# Nanobody variants against an ABM domain-containing protein

Target, an ABM domain-containing protein: MINIVAKITPNAALFTECKGRLQQMLQPTLAEPGCIRFELYEDLDQQCLFLIEKFASQAALDEHYQQPYVKEVFAFYESALALPVEINKLHMI

Starting nanobody: DVQLVESGGGLVQPGGSLRLSCAASGFTSSGPFMGWFRQAPGKEREFIGTIVLNDGRIWYAVSEKGRFTISRDNSKNTLYLQMNSLRPEDTAVYYCARSIFSDYSGSLAYWGQGTLVTVSS

Predicted complex (target, then binder):
Amino acid sequence: MINIVAKITPNAALFTECKGRLQQMLQPTLAEPGCIRFELYEDLDQQCLFLIEKFASQAALDEHYQQPYVKEVFAFYESALALPVEINKLHMI
Amino acid sequence: DVQLVESGGGLVQPGGSLRLSCAASGFTSSGPFMGWFRQAPGKEREFIGTIVLNDGRIWYAVSEKGRFTISRDNSKNTLYLQMNSLRPEDTAVYYCARSIFSDYSGSLAYWGQGTLVTVSS
Repeated sequence: MINIVAKITPNAALFTECKGRLQQMLQPTLAEPGCIRFELYEDLDQQCLFLIEKFASQAALDEHYQQPYVKEVFAFYESALALPVEINKLHMI
Repeated sequence: DVQLVESGGGLVQPGGSLRLSCAASGFTSSGPFMGWFRQAPGKEREFIGTIVLNDGRIWYAVSEKGRFTISRDNSKNTLYLQMNSLRPEDTAVYYCARSIFSDYSGSLAYWGQGTLVTVSS
């Protein structure tokens, strides 16, 4: 089991577009056989987005990163973020 | 297309110093993480440190004990690793990496071919 909290900090001018692209990714990601949890949250005070994710294995996560809809979002992010994506891989206690 | 080329590796005596360079080209954004890793023979790849290109923040692996310093040139096209007080256990292939992810995960991370550092009496 792979548990992730990802923090995404878009450029302020592109926040709404970055959010929209992540929202469109939710349904295809949840349909992936290895995806257990994939939830999007926003923090309006800091203008950042959080993904709460759980995948069955590292292989499932790697397959997720290979999906065309994921690659399109990450290609857009190369020029749309104020900070690179912060990834936290977590263990439940 | 992003290209990362490491240089500056070689043979050095214990207690010596080396400066590694990573030349980056072909990227269209100033925002990614860039960093240094190493892999000793038979060991897993080990994180050394990273810089955020947008704002210059730098951090090092928790295990790093202050012998290595990350810097960059004025053009922001070259990343450096200054290594001081080298020991035989620092012998490894040193890799430069670029990623939009802080842990350099996923297939979108870019890696150089590495430069060998050998510390031997």

The site spans target helix residues Tyr65, Gln66, Phe74 and Glu78, a loop from Leu81 to Val85, and a strand carrying Ile87 and Lys89. The binder's CDR3 reaches all three parts, with CDR1 and CDR2 alongside. Numbering is sequential along each chain and follows no antibody scheme. All structures and effects on binding are computed estimates, not measurements. Each step mutates the incumbent, the best design so far.

## Contacts from helix to strand

Step 1 changes binder arginine 57 to tyrosine and arginine 98 to isoleucine. Arg57 grazes target Leu83, and Arg98 forms a salt bridge with target Glu78. The variant is predicted to lose affinity, and the start remains the incumbent. No reliable pose emerges, and the effects of removing the two positive charges cannot be separated.

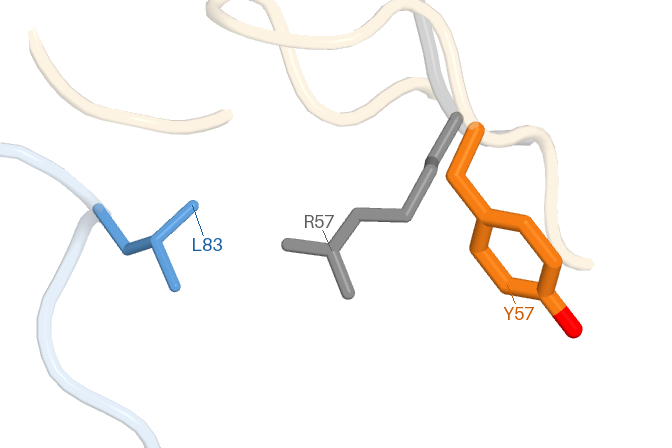
Arginine 57 to tyrosine is overlaid on the incumbent's pose near target Leu83, with the old side chain gray, the new one orange and the target blue. In every panel, a dashed line is a polar contact in that particular model; only those that persist from model to model count as bonds in the text.

Step 2 changes isoleucine 100 to leucine and serine 102 to glutamate. Both original residues form backbone hydrogen bonds with target Val85. Ile100 also rests against target Phe74 and Glu78, while Ser102 bonds to the backbone of target Ile87. With these mutations, predicted affinity slips, and the pair is dropped. The binding geometry is uncertain, though a glutamate near target Glu86 could be repelled.

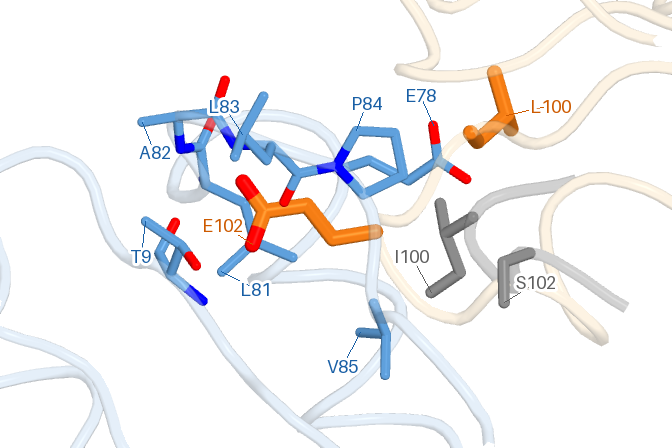
Isoleucine 100 to leucine and serine 102 to glutamate are overlaid on the incumbent's pose near target Glu78 and Leu81 to Val85.

Step 3 changes serine 102 to tyrosine and aspartate 103 to tryptophan. Next to the hydrogen bonds of Ser102, Asp103 touches target Ile87 and pairs with the charge of target Lys89. Computed affinity falls relative to the incumbent, which stays. Without a dependable pose, crowding and loss of the salt bridge are both plausible causes.

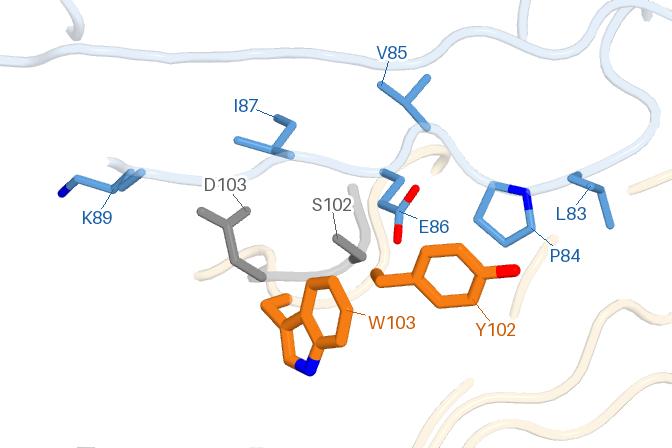
Serine 102 to tyrosine and aspartate 103 to tryptophan appear beside target Val85, Glu86, Ile87 and Lys89.

Step 4 changes serine 29 to proline and serine 102 to isoleucine. These serines bond to the target backbone, the first at Glu78 and the second at Val85 and Ile87. The variant is expected to lose affinity and is set aside. Its contacts are unresolved; proline may constrain CDR1, or the branched isoleucine may crowd the target strand.

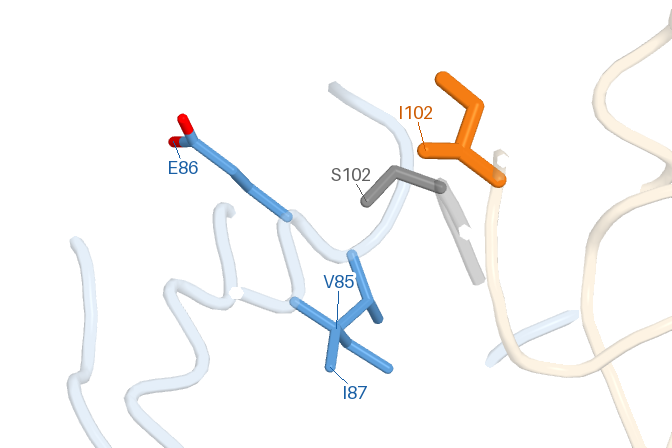
Serine 102 to isoleucine is shown with target Val85, Glu86 and Ile87.

Step 5 changes serine 29 to alanine and valine 52 to isoleucine. Ser29 bonds to target Glu78, and Val52 in CDR2 lies against target Pro84. Here modelled affinity is roughly preserved, and the incumbent is unchanged. Ala29 leans on Glu78 and Ile52 keeps the proline contact, suggesting that the serine's hydrogen bond is dispensable.

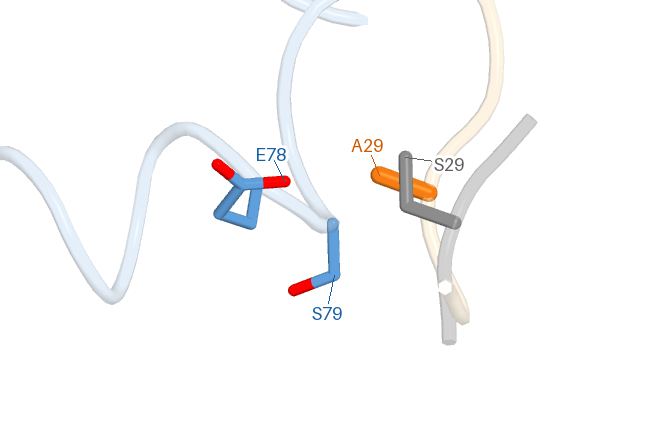
Serine 29 to alanine is shown with target Glu78 and Ser79.

## Polar positions in CDR2 and CDR3

Step 6 changes arginine 98 to serine, removing the partner of target Glu78. Predicted affinity falls, so Arg98 stays. The variant cannot be placed reliably. The arginine may contribute charge, or it may support the shape of CDR3 from the base of the loop.

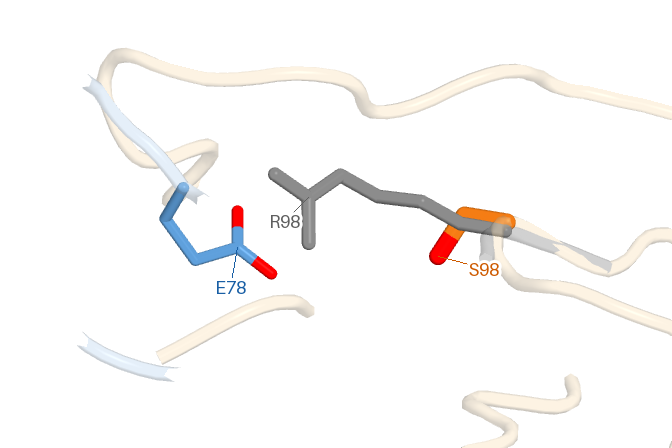
Arginine 98 to serine is overlaid on the incumbent's pose beside target Glu78.

Step 7 changes aspartate 103 to isoleucine, at the contact with target Ile87 and Lys89. This variant is predicted to lose affinity and is discarded. No clear pose results, but isoleucine cannot pair with lysine's charge, which probably matters more here than added nonpolar surface.

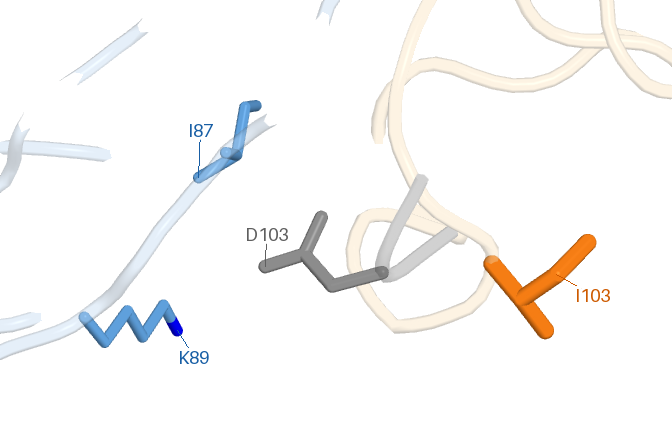
Aspartate 103 to isoleucine appears with target Ile87 and Lys89.

Step 8 changes arginine 57 to lysine, where the binder only brushes target Leu83. With this mutation, computed affinity slips, and Arg57 is retained. The pose is uncertain, and so slight an original contact does not explain the loss.

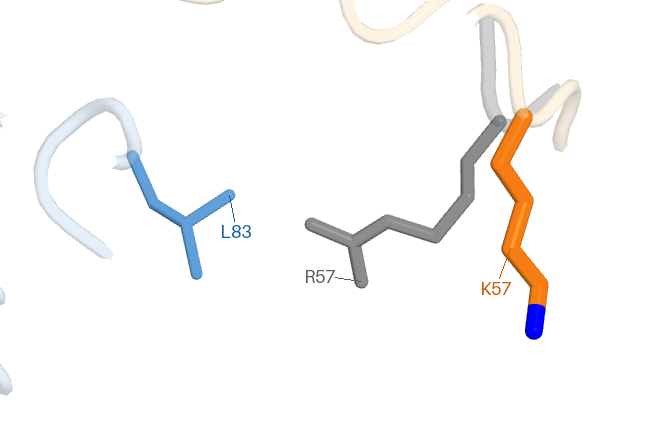
Arginine 57 to lysine is overlaid on the incumbent's pose beside target Leu83.

Step 9 changes serine 102 to histidine, at the hydrogen bonds to target Val85 and Ile87. Modelled affinity falls, and the incumbent stands. Like the other larger replacements here, histidine yields no trustworthy pose. Tested alone, it suggests that this close approach to the target backbone suits a small hydroxyl side chain.

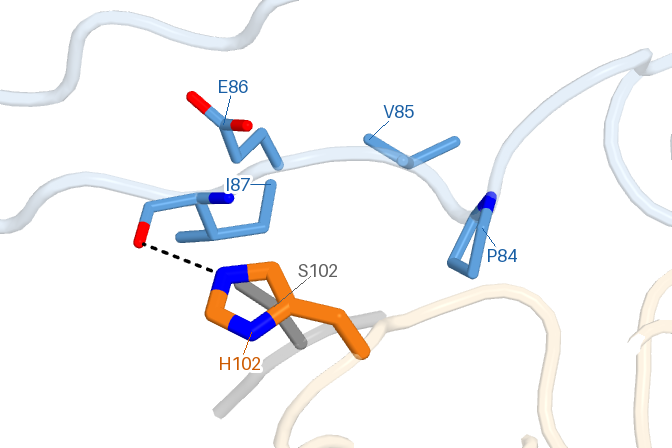
Serine 102 to histidine appears with target Pro84 to Ile87.

## Aromatic contacts with the loop and helices

Step 10 changes phenylalanine 33 to aspartate and asparagine 54 to glycine. Phe33 covers target Pro84, and Asn54 bonds to the backbone of target Ala82. The variant is expected to lose affinity and is not kept. Its placement is unclear, and losing either the ring or the amide could be responsible.

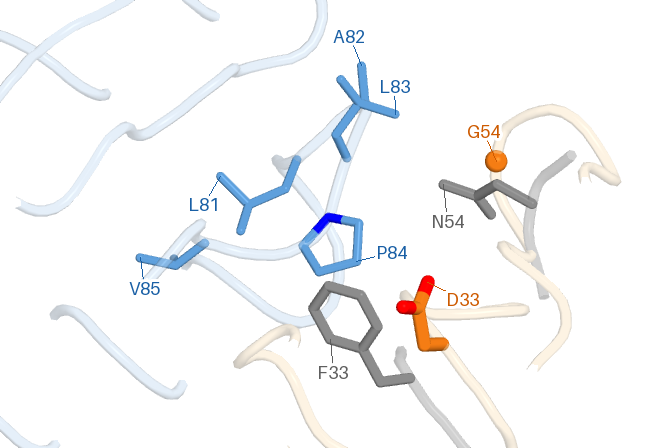
Phenylalanine 33 to aspartate and asparagine 54 to glycine are shown along target Leu81 to Val85.

Step 11 changes phenylalanine 33 to tryptophan and phenylalanine 101 to tyrosine. Phe33 meets target Pro84, while Phe101 sits among target Tyr65, Phe74, Val85 and Ile87. Where both mutations are made, predicted affinity slips, and neither is retained. No firm pose is available. The larger ring may fit poorly, or the hydroxyl may be costly to bury in a nonpolar pocket.

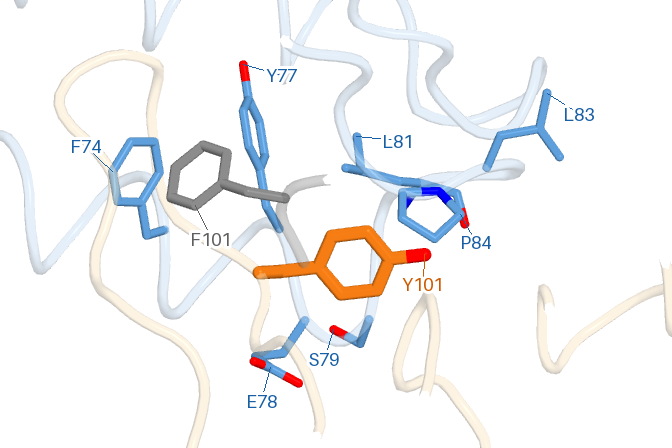
Phenylalanine 101 to tyrosine is overlaid on the incumbent's pose near target Phe74, Tyr77, Glu78 and Pro84.

Step 12 changes phenylalanine 101 to valine in that same pocket. Computed affinity falls, so Phe101 stays. The new contacts are undetermined, but valine is probably too short to bridge the target's helical and strand residues.

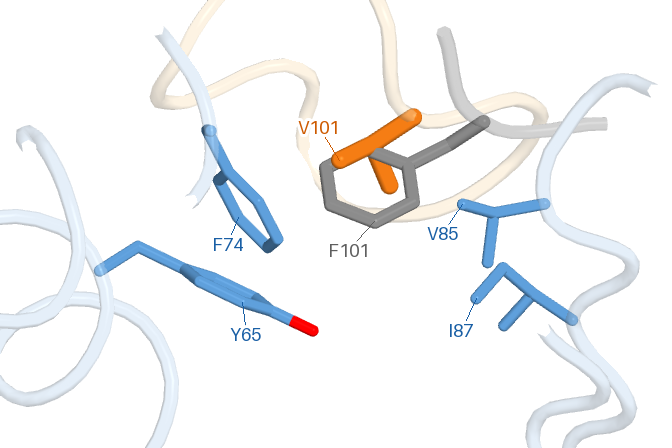
Phenylalanine 101 to valine appears among target Tyr65, Phe74, Val85 and Ile87.

## CDR1 and CDR3 around target Pro84

Step 13 changes glycine 31 to valine and isoleucine 100 to leucine. Gly31 scarcely reaches target Pro84, and Ile100 lies against target Phe74 and Glu78. The variant is predicted to gain affinity and becomes the incumbent. Val31 now covers target Ala82, Leu83 and Pro84. Leu100 keeps its backbone bond and trades target Phe74 for Tyr77, which binder Phe101 also reaches. Added nonpolar contact with the loop is a likely benefit, although neither mutation is tested alone.

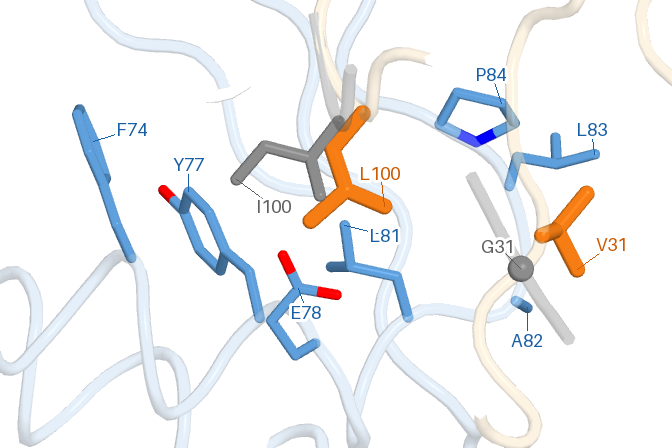
Glycine 31 to valine and isoleucine 100 to leucine appear with target Phe74, Tyr77, Glu78 and Leu81 to Pro84.

Step 14 changes phenylalanine 33 to tyrosine and leucine 108 to glycine. The original residues touch target Pro84 and Phe74, respectively. With this pair, modelled affinity drops sharply, and the incumbent holds. No credible pose distinguishes the possible cost of an added hydroxyl from that of the missing leucine.

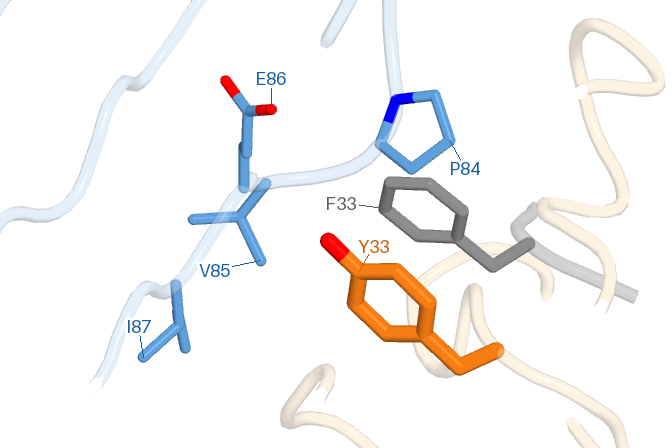
Phenylalanine 33 to tyrosine is shown with target Pro84 to Ile87.

Step 15 changes phenylalanine 33 to histidine, again over target Pro84. Predicted affinity falls far below the incumbent's, so Phe33 remains. The geometry is unresolved, but a smaller, more polar ring probably matches proline's hydrocarbon surface less well.

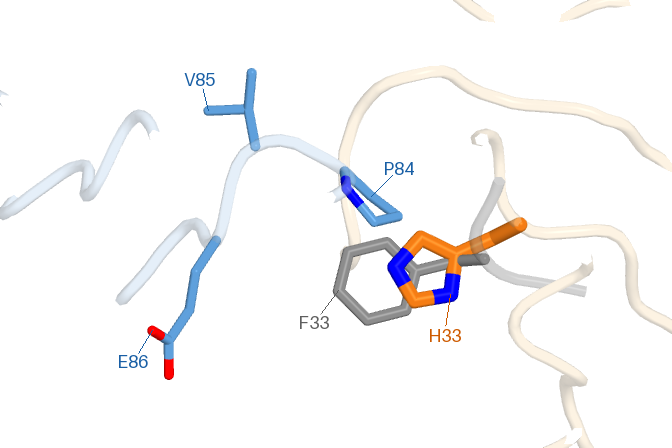
Phenylalanine 33 to histidine appears with target Pro84, Val85 and Glu86.

Step 16 changes threonine 28 to asparagine and arginine 98 to threonine. Thr28 skims target Glu78, with which Arg98 forms its salt bridge. The variant is expected to lose much of its affinity and is dropped. It has no reliable pose. The loss agrees with the other Arg98 replacements, though Asn28 may contribute.

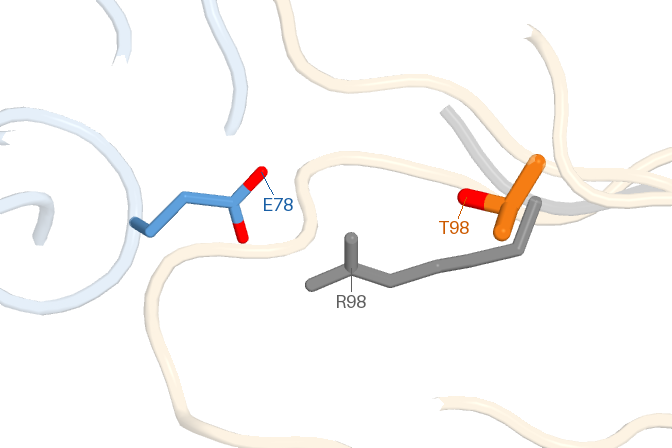
Arginine 98 to threonine is overlaid on the incumbent's pose beside target Glu78.

Step 17 changes proline 32 to tyrosine, at a marginal contact with target Pro84. With this mutation, computed affinity climbs, and Tyr32 is carried forward. It only grazes target Glu78 and Pro84. Binder Leu100 shifts from target Glu78 to Pro84, and binder Arg98 loses its salt bridge, so that bridge alone is unlikely to explain the arginine's value. Direct contacts do not account for the gain; replacing proline may let the binder's loops settle differently.

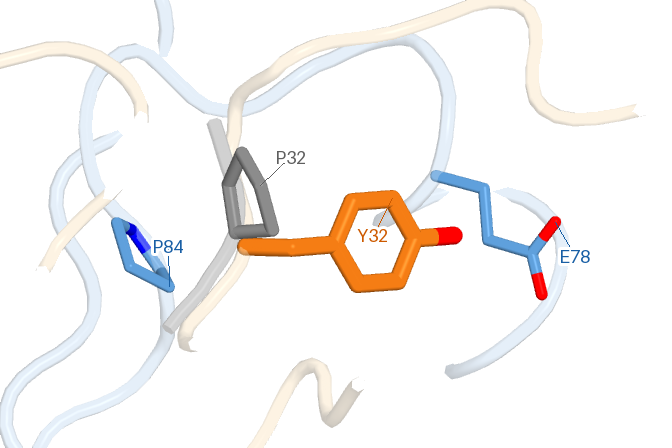
Proline 32 to tyrosine is shown with target Glu78 and Pro84.

Step 18 changes tyrosine 32 to phenylalanine and serine 107 to threonine. Tyr32 brushes target Glu78 and Pro84, while Ser107, initially bonded to target Gln66, now has no stable contact. Predicted affinity rises, and both mutations enter the incumbent. Phe32 lightly touches Pro84 and Thr107 just reaches Gln66, contacts too faint to explain the gain or assign it to either mutation.

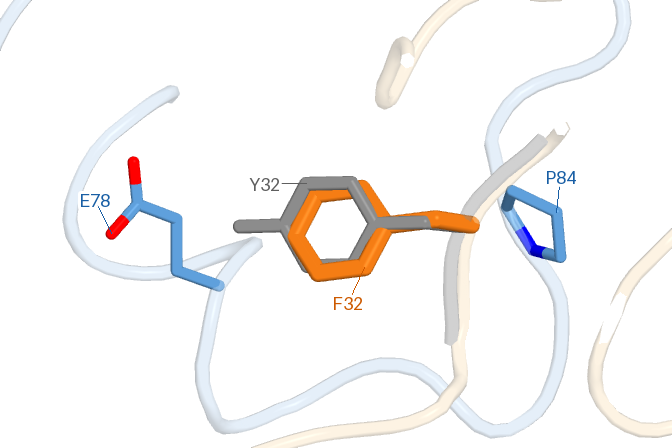
Tyrosine 32 to phenylalanine is shown with target Glu78 and Pro84.

Step 19 changes valine 31 to tyrosine and phenylalanine 32 to isoleucine. Val31 by now nestles against target Leu81, Leu83 and Pro84, while Phe32 skims that proline. The variant is predicted to lose affinity by a wide margin and is discarded. Tyr31 rests on target Ala82 instead. Binder Leu100 moves from target Pro84 to Phe74 and Val85, and binder Phe33 and Phe101 lose target Val85 and Tyr77, respectively. The bulky tyrosine may displace the binder, but Ile32 could share responsibility.

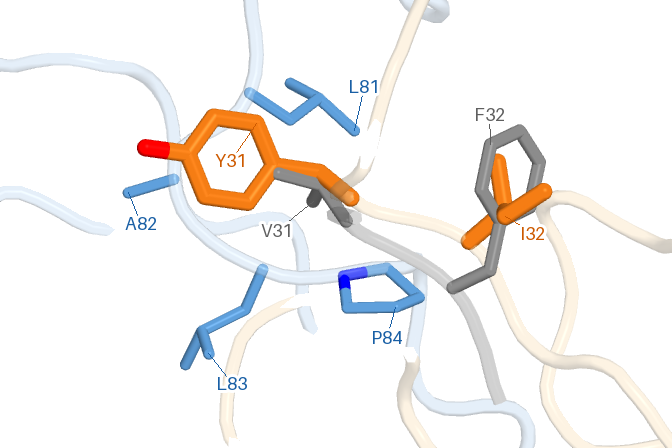
Valine 31 to tyrosine and phenylalanine 32 to isoleucine appear along target Leu81 to Pro84.

## The whole interface

The best design comes from step 18 and differs from the start by Val31, Phe32, Leu100 and Thr107. Its predicted binding is far better than the start's, and its interface is modelled with moderate confidence.

Final nanobody: DVQLVESGGGLVQPGGSLRLSCAASGFTSSVFFMGWFRQAPGKEREFIGTIVLNDGRIWYAVSEKGRFTISRDNSKNTLYLQMNSLRPEDTAVYYCARSLFSDYSGTLAYWGQGTLVTVSS

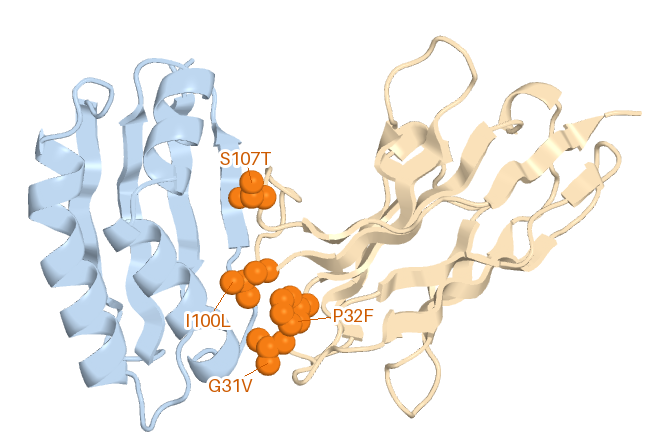
The final complex shows the target in pale blue and the binder in pale orange, with side chains that differ from the start as orange spheres.

The predictions favor a binder that surrounds target Pro84 with nonpolar side chains: a compact valine at 31, phenylalanine at 33, and aliphatic residues at 52 and 100. Binder Phe101 fills the pocket formed by target Tyr65, Phe74, Tyr77, Val85 and Ile87, and binder Leu108 adds contact with Phe74. Binder positions 100 and 102 pair with the backbone of target Val85, with a small serine preferred at 102 and an aspartate at 103 facing target Lys89. An aromatic residue at 32 and arginines at 57 and 98 are also favored, despite little direct contact in the final complex.

The predictions argue against larger residues at 102, loss of the charge at 103, and replacement of either arginine or of Phe33 or Phe101. Bulk at 31 and glycine at 108 also look unfavorable, although that evidence comes only from paired mutations.